The binder, an antibody Fv, covers a patch of a bacterial DUF427 domain-containing protein made up of a loop rich in charged and polar residues, the strands around it and parts of other loops.

Target sequence: MSKSPGHQKWPDHQVREEPLRQPMEVEVEGMVVASSADVIKVVEDKSPVRYYFPRTDVRTDKLKRSQTTTECPFKGTASYYSLNVGERQLDDAIWSYEDPYDEHQALKGRMAFYDEKFPEIHVRPKS

Starting binder: VH: QITLKESGPTLVKPTQTLTLTCTFSGFSLSESDVLVSWIRQPPGKALEWLALIWFDDYTANNPSLKSRLTVTKDTSKNQVVLTMTNMDPVDTATYYCARMKNQSYFDYWGQGTLVTVSS VL: DIQMTQSPSSLSTSVGDRVTITCRASQGVHGGLAWYQQKPGKAPKLLIYEATSLQSGVASRFSGSGSGTDFTFTISSLQPEDVATYFCQQIFIVPYTFGQGTKLEIK

Co-folded model of the target and the binder:
């Protein structure tokens, strides 16, 4: 497994992937848009905790892929999706590493929700 | 006009690997809202979803069969290929490929191909 | 896995009758449900998607209702060509599971 460009430059930066047994859901404006017992919790230095849902456990019929991308030196290029719930559109509210670096292949195609930017997005344990 | 057609062997022996090809036309797997899936139906029984593949080669397999299933695509040929290992007589079924729109429904189906697993 | 339970398993009724088939999911599927018609020797045909939406080219006598866990498929006036097996399918969580089917016959 080759190290990402970021880990080659900053070898002490931690990005930990923790398979989460706790079932999780994402709710937006009363609608459950994701529900899974197969979530990966990512704990990364100097970053909020992120929850990566399998793509098949997300209401992708409510998503539109955008042209927005960002670069993470540890994980790769993130592709962004806008979320449509009712008449509400949350631009670039979801990202996915569709071709992550080798160290983070477990995240491939999974989706994370930008709940710090969009307070309407509630990522929570499912009872 | 959208069409899908399954091709491959109709008779395989137990333990052999089945390879089926879905050839389609009238759409492309280059868009994020279109998928191709494999579904089977044993004679007289319910449909069973097997696997799907997305534009970026993201795949999902039915967990009950996941170690046996591989789905790949060849974009230049408009083909999706199912490989299923260690075939058993209980795997005798009609195998369909189908187009899935927006991860919501299967709107176009191939005619299906009956695969019989027998010595 | 989400179990999909259809009721009844078979139904025999007369041309012109109203037909109702139900489908219950073992957990909420949030409208991610489709209804298919399958005639002997043929591939399934999509009738209803997203629980209530009629597929293009499908006769208006077919309809779907419900949400969450309880879904209903209705034929308002049964026609001879409607003799088939009908399946529901949830498309919310992998594996996408089908109901066991309802075989519809004419008396």
């Amino acid at each position: 497994m080759s190290k990402s460009p970021g880990h080659q430059k900053w070898p002490d930066h931690q990005v930990r992937e923790e398979p989460l047994r706790q079932p999780m859901e994402v709710e937006v404006e009363g609608m459950v848009v994701a529900s899974s017992a197969d979530v990966i919790k990512v704990v990364e230095d100097k970053s909020p905790v992120r929850y990566y849902f399998p793509r098949t456990d997300v209401r992708t019929d409510k998503l539109k892929r955008s042209q927005t991308t960002t670069e993470c030196p540890f994980k790769g290029t993130a592709s962004y999706y806008s979320l449509n719930v009712g008449e509400r559109q949350l631009d670039d509210a979801i990202w996915s590493y569709e071709d992550p670096y080798d160290e983070h292949q477990a995240l491939k195609g999974r989706m994370a929700f930008y709940d710090e930017k969009f307070p309407e997005i509630h990522v929570r344990p499912k009872s | 006009q959208i069409t899908l057609k399954e091709s491959g062997p109709t008779l395989v022996k137990p333990t052999q690997t089945l390879t089926l090809t879905c050839t389609f036309s009238g759409f492309s797997l280059s868009e994020s809202d279109v998928l191709v899936s494999w579904i089977r139906q044993p004679p007289g029984k319910a449909l069973e979803w097997l696997a799907l593949i997305w534009f970026d080669d993201y795949t999902a397999n039915n967990p009950s069969l996941k170690s046996r299933l591989t789905v790949t695509k060849d974009t230049s040929k408009n083909q999706v290929v199912l490989t299923m290992t260690n075939m058993d007589p209980v795997d005798t079924a009609t195998y369909y490929c189908a187009r899935m729109k927006n991860q919501s429904y299967f709107d176009y189906w191939g005619q299906g191909t009956l695969v019989t697993v027998s010595s | 896995d989400i179990q999909m339970t259809q009721s009844p398993s078979s139904l025999s009724t007369s041309v012109g009758d109203r037909v109702t088939i139900t489908c219950r999911a073992s957990q909420g599927v949030h409208g991610g449900l489709a209804w298919y018609q399958q005639k002997p020797g043929k591939a399934p045909k999509l009738l209803i998607y997203e629980a209530t939406s009629l597929q293009s080219g499908v006769a208006s006598r077919f309809s779907g209702s419900g949400s969450g866990t309880d879904f209903t498929f209705t034929i308002s006036s049964l026609q001879p060509e409607d003799v088939a097996t009908y399946f529901c399918q949830q498309i919310f969580i992998v594996p996408y599971t089908f109901g066991q089917g309802t075989k519809l016959e004419i008396k």

All structures and binding outcomes here are computed predictions, not measurements. Residues are numbered sequentially along each chain, not by an antibody scheme, and binder residues are marked heavy or light. Each trial mutates the incumbent, the best design so far.

Trial 1 changes heavy Tyr58 to Glu in CDR-H2. The tyrosine hydrogen-bonds to the backbone of target Arg55 and rests against target Arg55, Lys108 and Gly109. The mutation is worth a look, because it is predicted to impair binding severely. The variant cannot be placed reliably on the target, and the starting design stays. A carboxylate might seem suited to two basic neighbours, but it probably cannot replace the ring's broad packing surface.

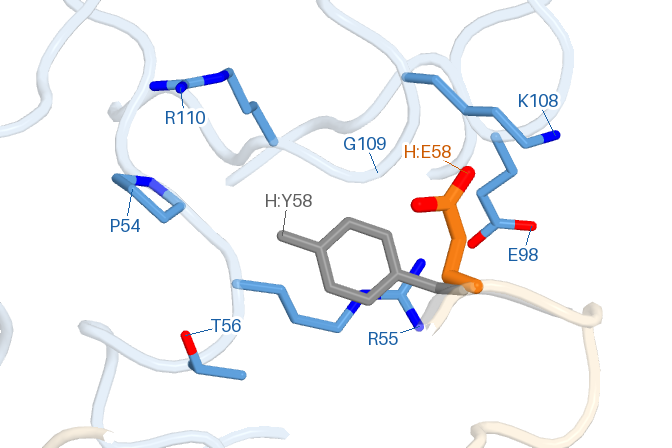
Heavy Tyr58 to Glu, laid onto the earlier pose near target Arg55, Lys108 and Gly109, with the old side chain gray, the new one orange and target residues blue. These views use one predicted model apiece and draw its polar contacts as dashes; the text follows the consensus of the predictions, so the two can differ.

Trial 2 changes heavy Asn102 to Thr and heavy Gln103 to Asn in CDR-H3. Heavy Asn102 lies against target Asp61, while heavy Gln103 hydrogen-bonds to target Thr60 and the backbone of target Thr56. With both in place, the binder is predicted to outbind the incumbent, and both carry forward.

The pose shifts. Heavy Thr102 hydrogen-bonds to the backbone of target Leu63 and touches target Lys62 and Asn84. Heavy Asn103 pairs backbones with target Asp61 and hydrogen-bonds to target Lys62. Elsewhere, heavy Ser32 and Asp56 gain hydrogen bonds and heavy Leu35 meets target Thr60, while heavy Tyr58 and light His30 each lose a hydrogen bond. The gain may come from this wider reseating, and neither mutation can be credited alone.

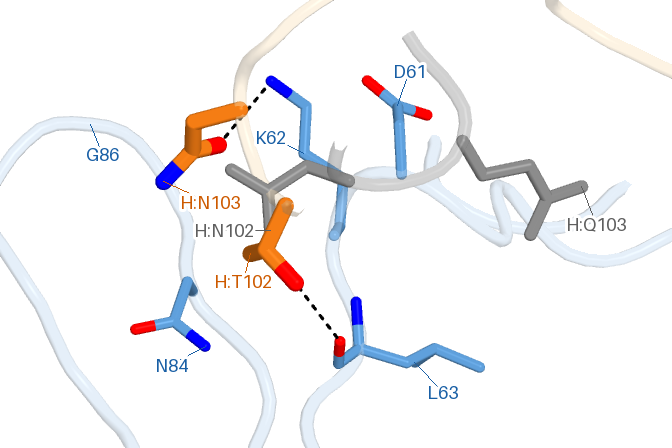
Heavy Asn102 to Thr and Gln103 to Asn near target Asp61, Lys62, Leu63 and Asn84, with the old binder laid onto the new pose.

Trial 3 changes heavy Ala60 to His and heavy Asn103 to His. The alanine only grazes target Thr56, and the asparagine bonds to target Asp61 and Lys62. If both are introduced, the predicted verdict is severe impairment. No dependable pose emerges, and the incumbent stays. Either ring could crowd the interface, but their effects cannot be separated.

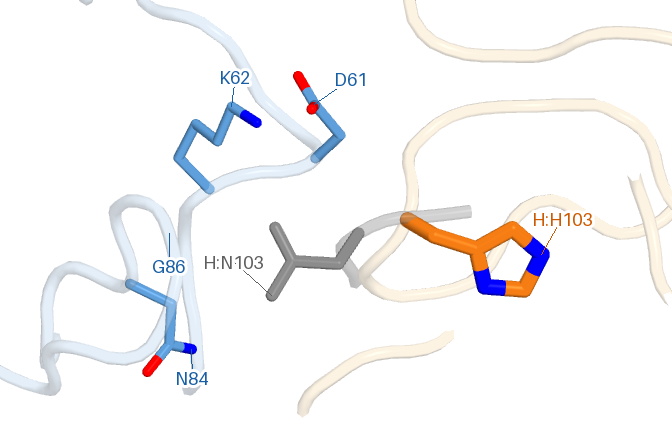
Heavy Asn103 to His beside target Asp61, Lys62 and Asn84.

Trial 4 changes heavy Asp56 to Gly and heavy Asn103 to Ser. The aspartate, in CDR-H2, forms salt bridges with target Arg55 and Arg65 and hydrogen-bonds to target Tyr81; the asparagine holds target Asp61 and Lys62. The pair merits a note, because it impairs predicted binding. The glycine makes no lasting contact, the serine keeps only the backbone bond, and heavy Leu35 leaves target Thr60. Lost polar contacts at either mutated site could explain the decline, and neither mutation is kept.

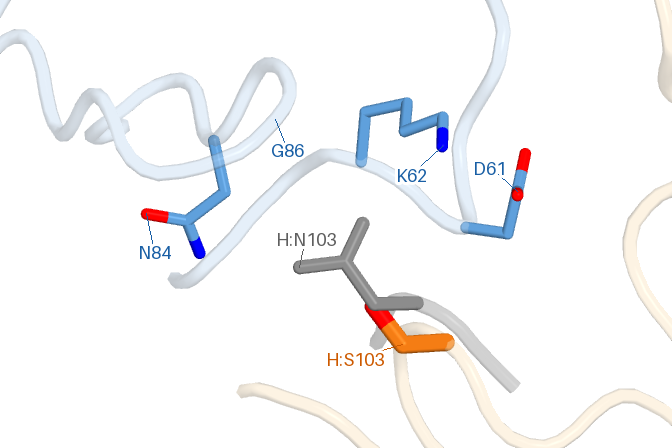
Heavy Asn103 to Ser beside target Asp61, Lys62 and Asn84.

Trial 5 changes light His30 to Leu in CDR-L1, where the histidine leans on target Val32. With leucine in place, the binder is predicted to fall far short of the incumbent. Its placement is uncertain, and it is dropped. Leucine would ordinarily suit a valine neighbour, so the known contact does not explain the loss.

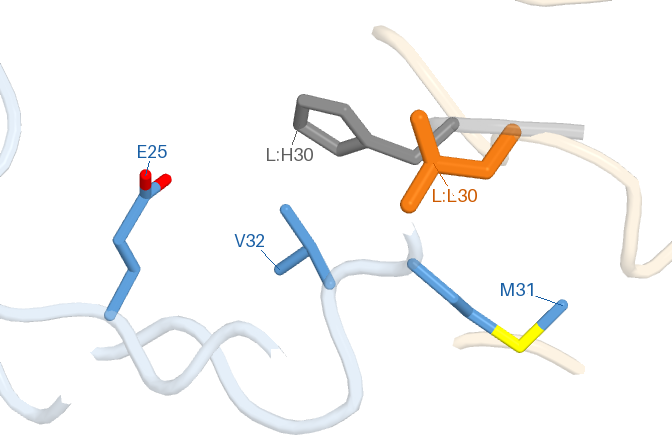
Light His30 to Leu near target Glu25, Met31 and Val32.

Trial 6 changes light Phe92 to Tyr in CDR-L3. The phenyl ring sits against target Val32, Ser35 and Arg59. If tyrosine is introduced, the computed verdict is a large impairment. The model finds no convincing pose, and phenylalanine stays. Only a hydroxyl is added, which suggests that the ring's tip lacks either room or a polar partner.

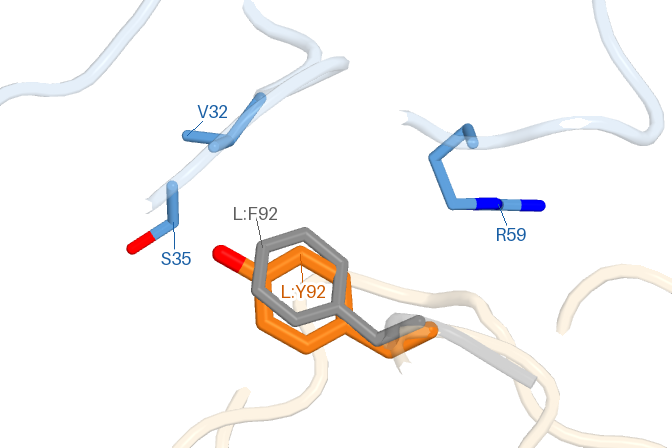
Light Phe92 to Tyr among target Val32, Ser35 and Arg59.

Trial 7 changes light Glu50 to Gln and light Ile93 to His. The glutamate, in CDR-L2, forms salt bridges with target Arg59 and Lys62, though it lies near the like-charged target Asp61. The isoleucine, in CDR-L3, touches target Asp57. The pair deserves attention, because it sharply weakens predicted binding. No reliable pose results, and both are dropped. Losing the salt bridges is a plausible cause, although the histidine may contribute.

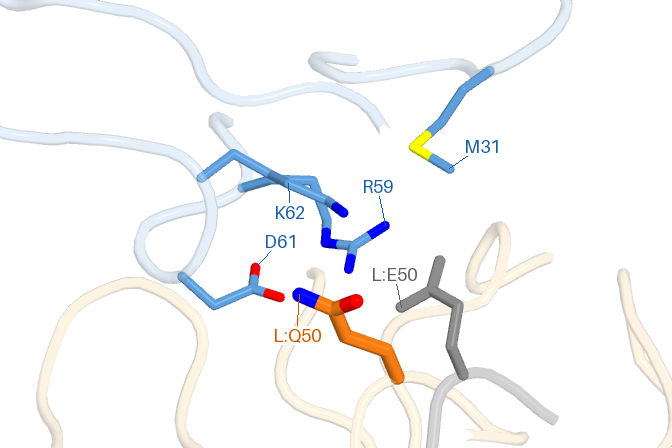
Light Glu50 to Gln near target Arg59, Asp61 and Lys62.

Trial 8 changes light Glu50 to Asn alone, at the site that bridges target Arg59 and Lys62. With asparagine in place, the modelled binder appears to underperform the incumbent by a wide margin. It too lacks a trustworthy pose and is set aside. Both neutral amides fit the idea that attraction to the two basic residues outweighs repulsion from target Asp61.

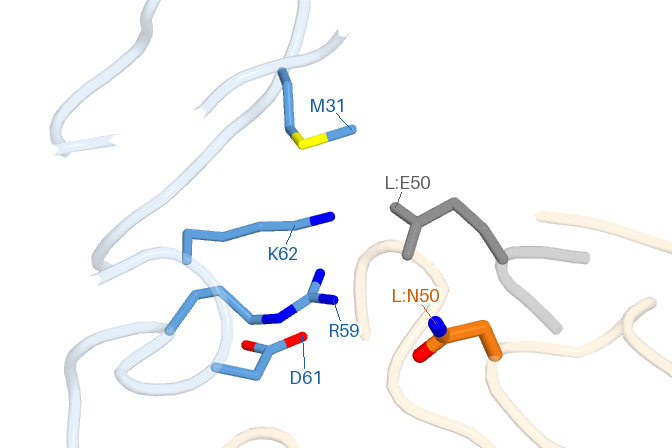
Light Glu50 to Asn near target Arg59, Asp61 and Lys62.

Trial 9 changes light Gly32 to Asp in CDR-L1, where the glycine just brushes target Arg59. If aspartate is introduced, the expected result is much weaker binding. The complex cannot be modelled with confidence, so glycine remains. There may be no room for a side chain, or target Asp61 may repel the added charge.

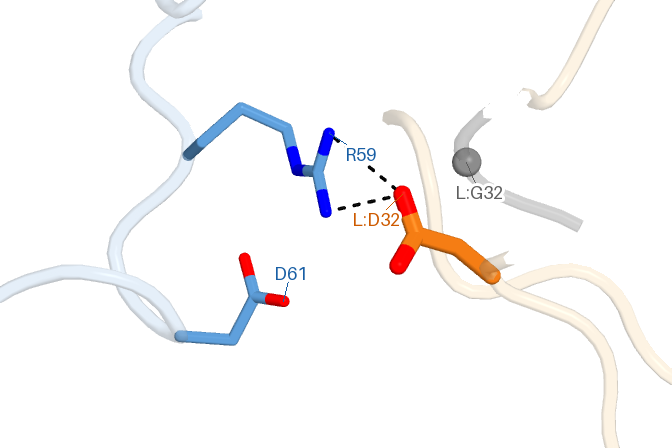
Light Gly32 to Asp beside target Arg59 and Asp61.

Trial 10 changes light Ile93 to Lys, at the position resting on target Asp57. The mutation is worth a look, because it greatly improves predicted binding, and this variant becomes the incumbent. The lysine keeps that contact, reaches target Ser35 and hydrogen-bonds to its backbone. Heavy Phe55 moves from target Arg65 to Leu63, and heavy Asp56 settles against that arginine, while heavy Ser32 loses a hydrogen bond and heavy Leu35 leaves target Thr60. A long, flexible chain tipped with a hydrogen-bond donor probably suits this polar spot. Its charge may also complement target Asp57, though no salt bridge is seen.

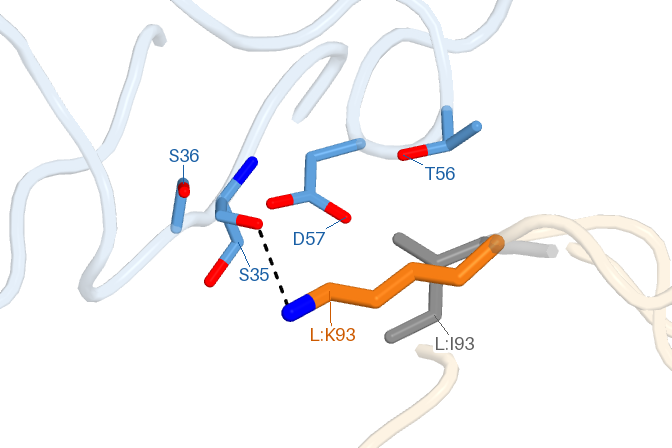
Light Ile93 to Lys near target Ser35, Ser36 and Asp57.

Trial 11 changes heavy Asp56 to Ile. The aspartate now has a salt bridge to target Arg55, a hydrogen bond to target Tyr81 and contact with target Arg65, with the like-charged target Glu98 close by. With isoleucine in place, the binder is predicted to trail far behind the incumbent, which stays. The new side chain touches only target Glu98. Among nearby adjustments, heavy Trp54 trades its hydrogen bond to target Thr60 for packing against target Leu63 and Tyr81. As with glycine here, the likely cost is the carboxylate's polar network.

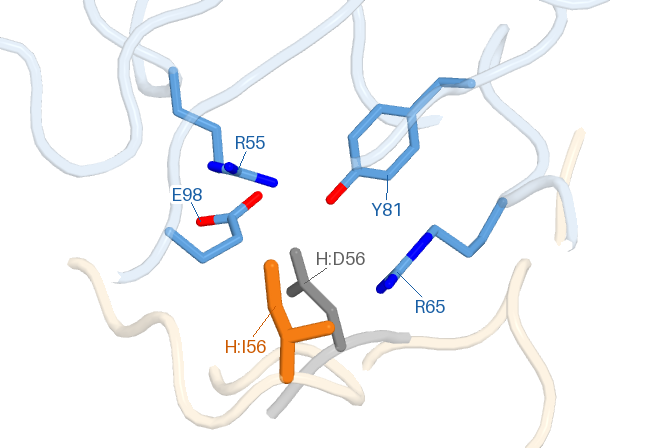
Heavy Asp56 to Ile among target Arg55, Arg65, Tyr81 and Glu98.

Trial 12 changes heavy Ser32 to Asn in CDR-H1. The serine lies against target Arg65, and their backbones share a hydrogen bond. If asparagine is introduced, the predicted verdict is improvement, and the mutation carries forward. Both contacts persist, and the side chain adds a hydrogen bond to the same arginine's backbone. The longer amide probably spans a gap that serine does not in this pose.

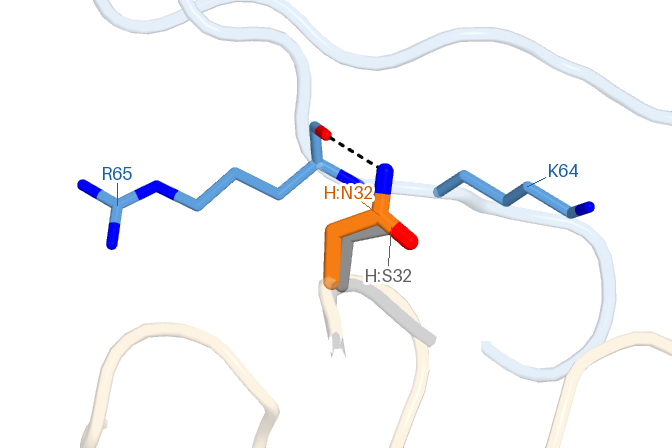
Heavy Ser32 to Asn beside target Lys64 and Arg65.

Trial 13 changes heavy Phe55 to Ile in CDR-H2 and light Ile91 to His in CDR-L3. The phenylalanine nestles against target Leu63 and Tyr81, and light Ile91 against target Asp61. The pair is instructive, because it greatly reduces predicted binding. No credible pose is found, and the incumbent stands. Lost aromatic packing or a poorly fitting histidine could each be responsible.

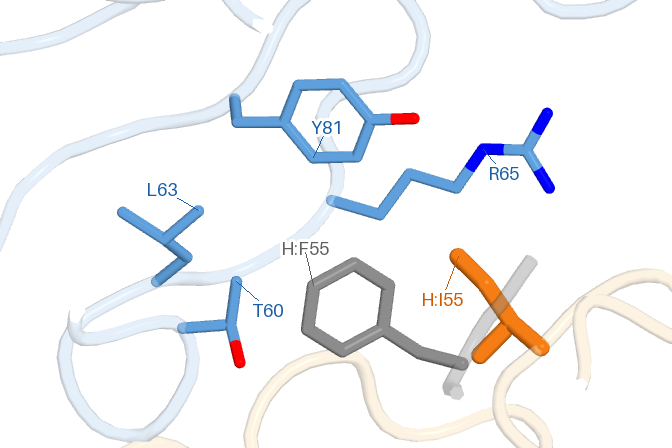
Heavy Phe55 to Ile, laid onto the earlier pose near target Leu63, Arg65 and Tyr81.

Trial 14 changes heavy Thr102 to Asp and light Phe92 to Leu. The threonine hydrogen-bonds to the backbone of target Leu63 and touches target Lys62, Lys64 and Asn84; the phenylalanine spans target Val32, Ser35 and Arg59. With both in place, the binder is predicted to underperform the incumbent badly, and neither is kept. The aspartate only skims target Asp61, the leucine retains just target Arg59, and heavy Trp54 loses its bond to target Thr60. Both mutated sites shed contacts, so both may share the blame.

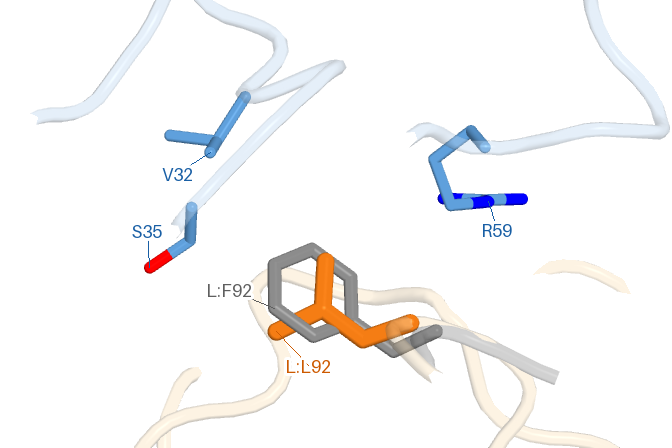
Light Phe92 to Leu among target Val32, Ser35 and Arg59.

The best design overall is that of trial 12, carrying heavy Ser32 to Asn, heavy Asn102 to Thr, heavy Gln103 to Asn and light Ile93 to Lys. Its interface is modelled confidently, and it is predicted to bind far better than the start.

Final binder: VH: QITLKESGPTLVKPTQTLTLTCTFSGFSLSENDVLVSWIRQPPGKALEWLALIWFDDYTANNPSLKSRLTVTKDTSKNQVVLTMTNMDPVDTATYYCARMKTNSYFDYWGQGTLVTVSS VL: DIQMTQSPSSLSTSVGDRVTITCRASQGVHGGLAWYQQKPGKAPKLLIYEATSLQSGVASRFSGSGSGTDFTFTISSLQPEDVATYFCQQIFKVPYTFGQGTKLEIK

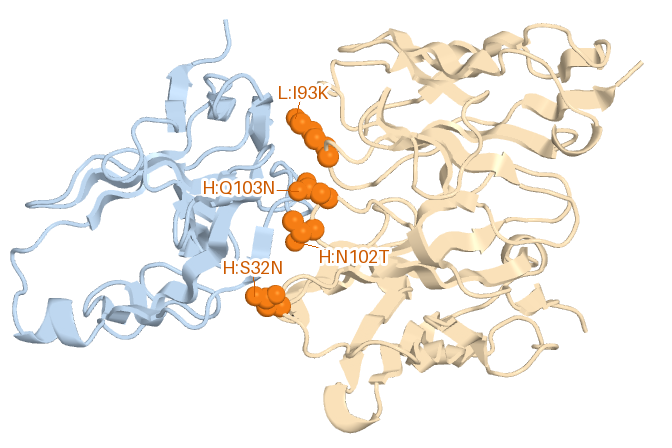
The whole final complex, with the target pale blue, the binder pale orange and side chains that differ from the start as orange spheres.

Against this target, the predictions favor hydrogen bonds to exposed backbone: heavy Asn32 to target Arg65, light Lys93 to target Ser35, and the compact, neutral pair of heavy Thr102 and Asn103 to target Leu63 and Asp61. They favor acids at heavy 56, facing target Arg55, and at light 50, facing target Arg59 and Lys62, even with target acids nearby. They also favor keeping the rings of heavy Tyr58, light His30 and light Phe92, and less certainly heavy Phe55, which is only changed alongside another mutation. They argue against neutralizing either acid, adding a hydroxyl at light 92, or placing a carboxylate at heavy 58, light 32 or perhaps heavy 102 merely because a basic target residue is close.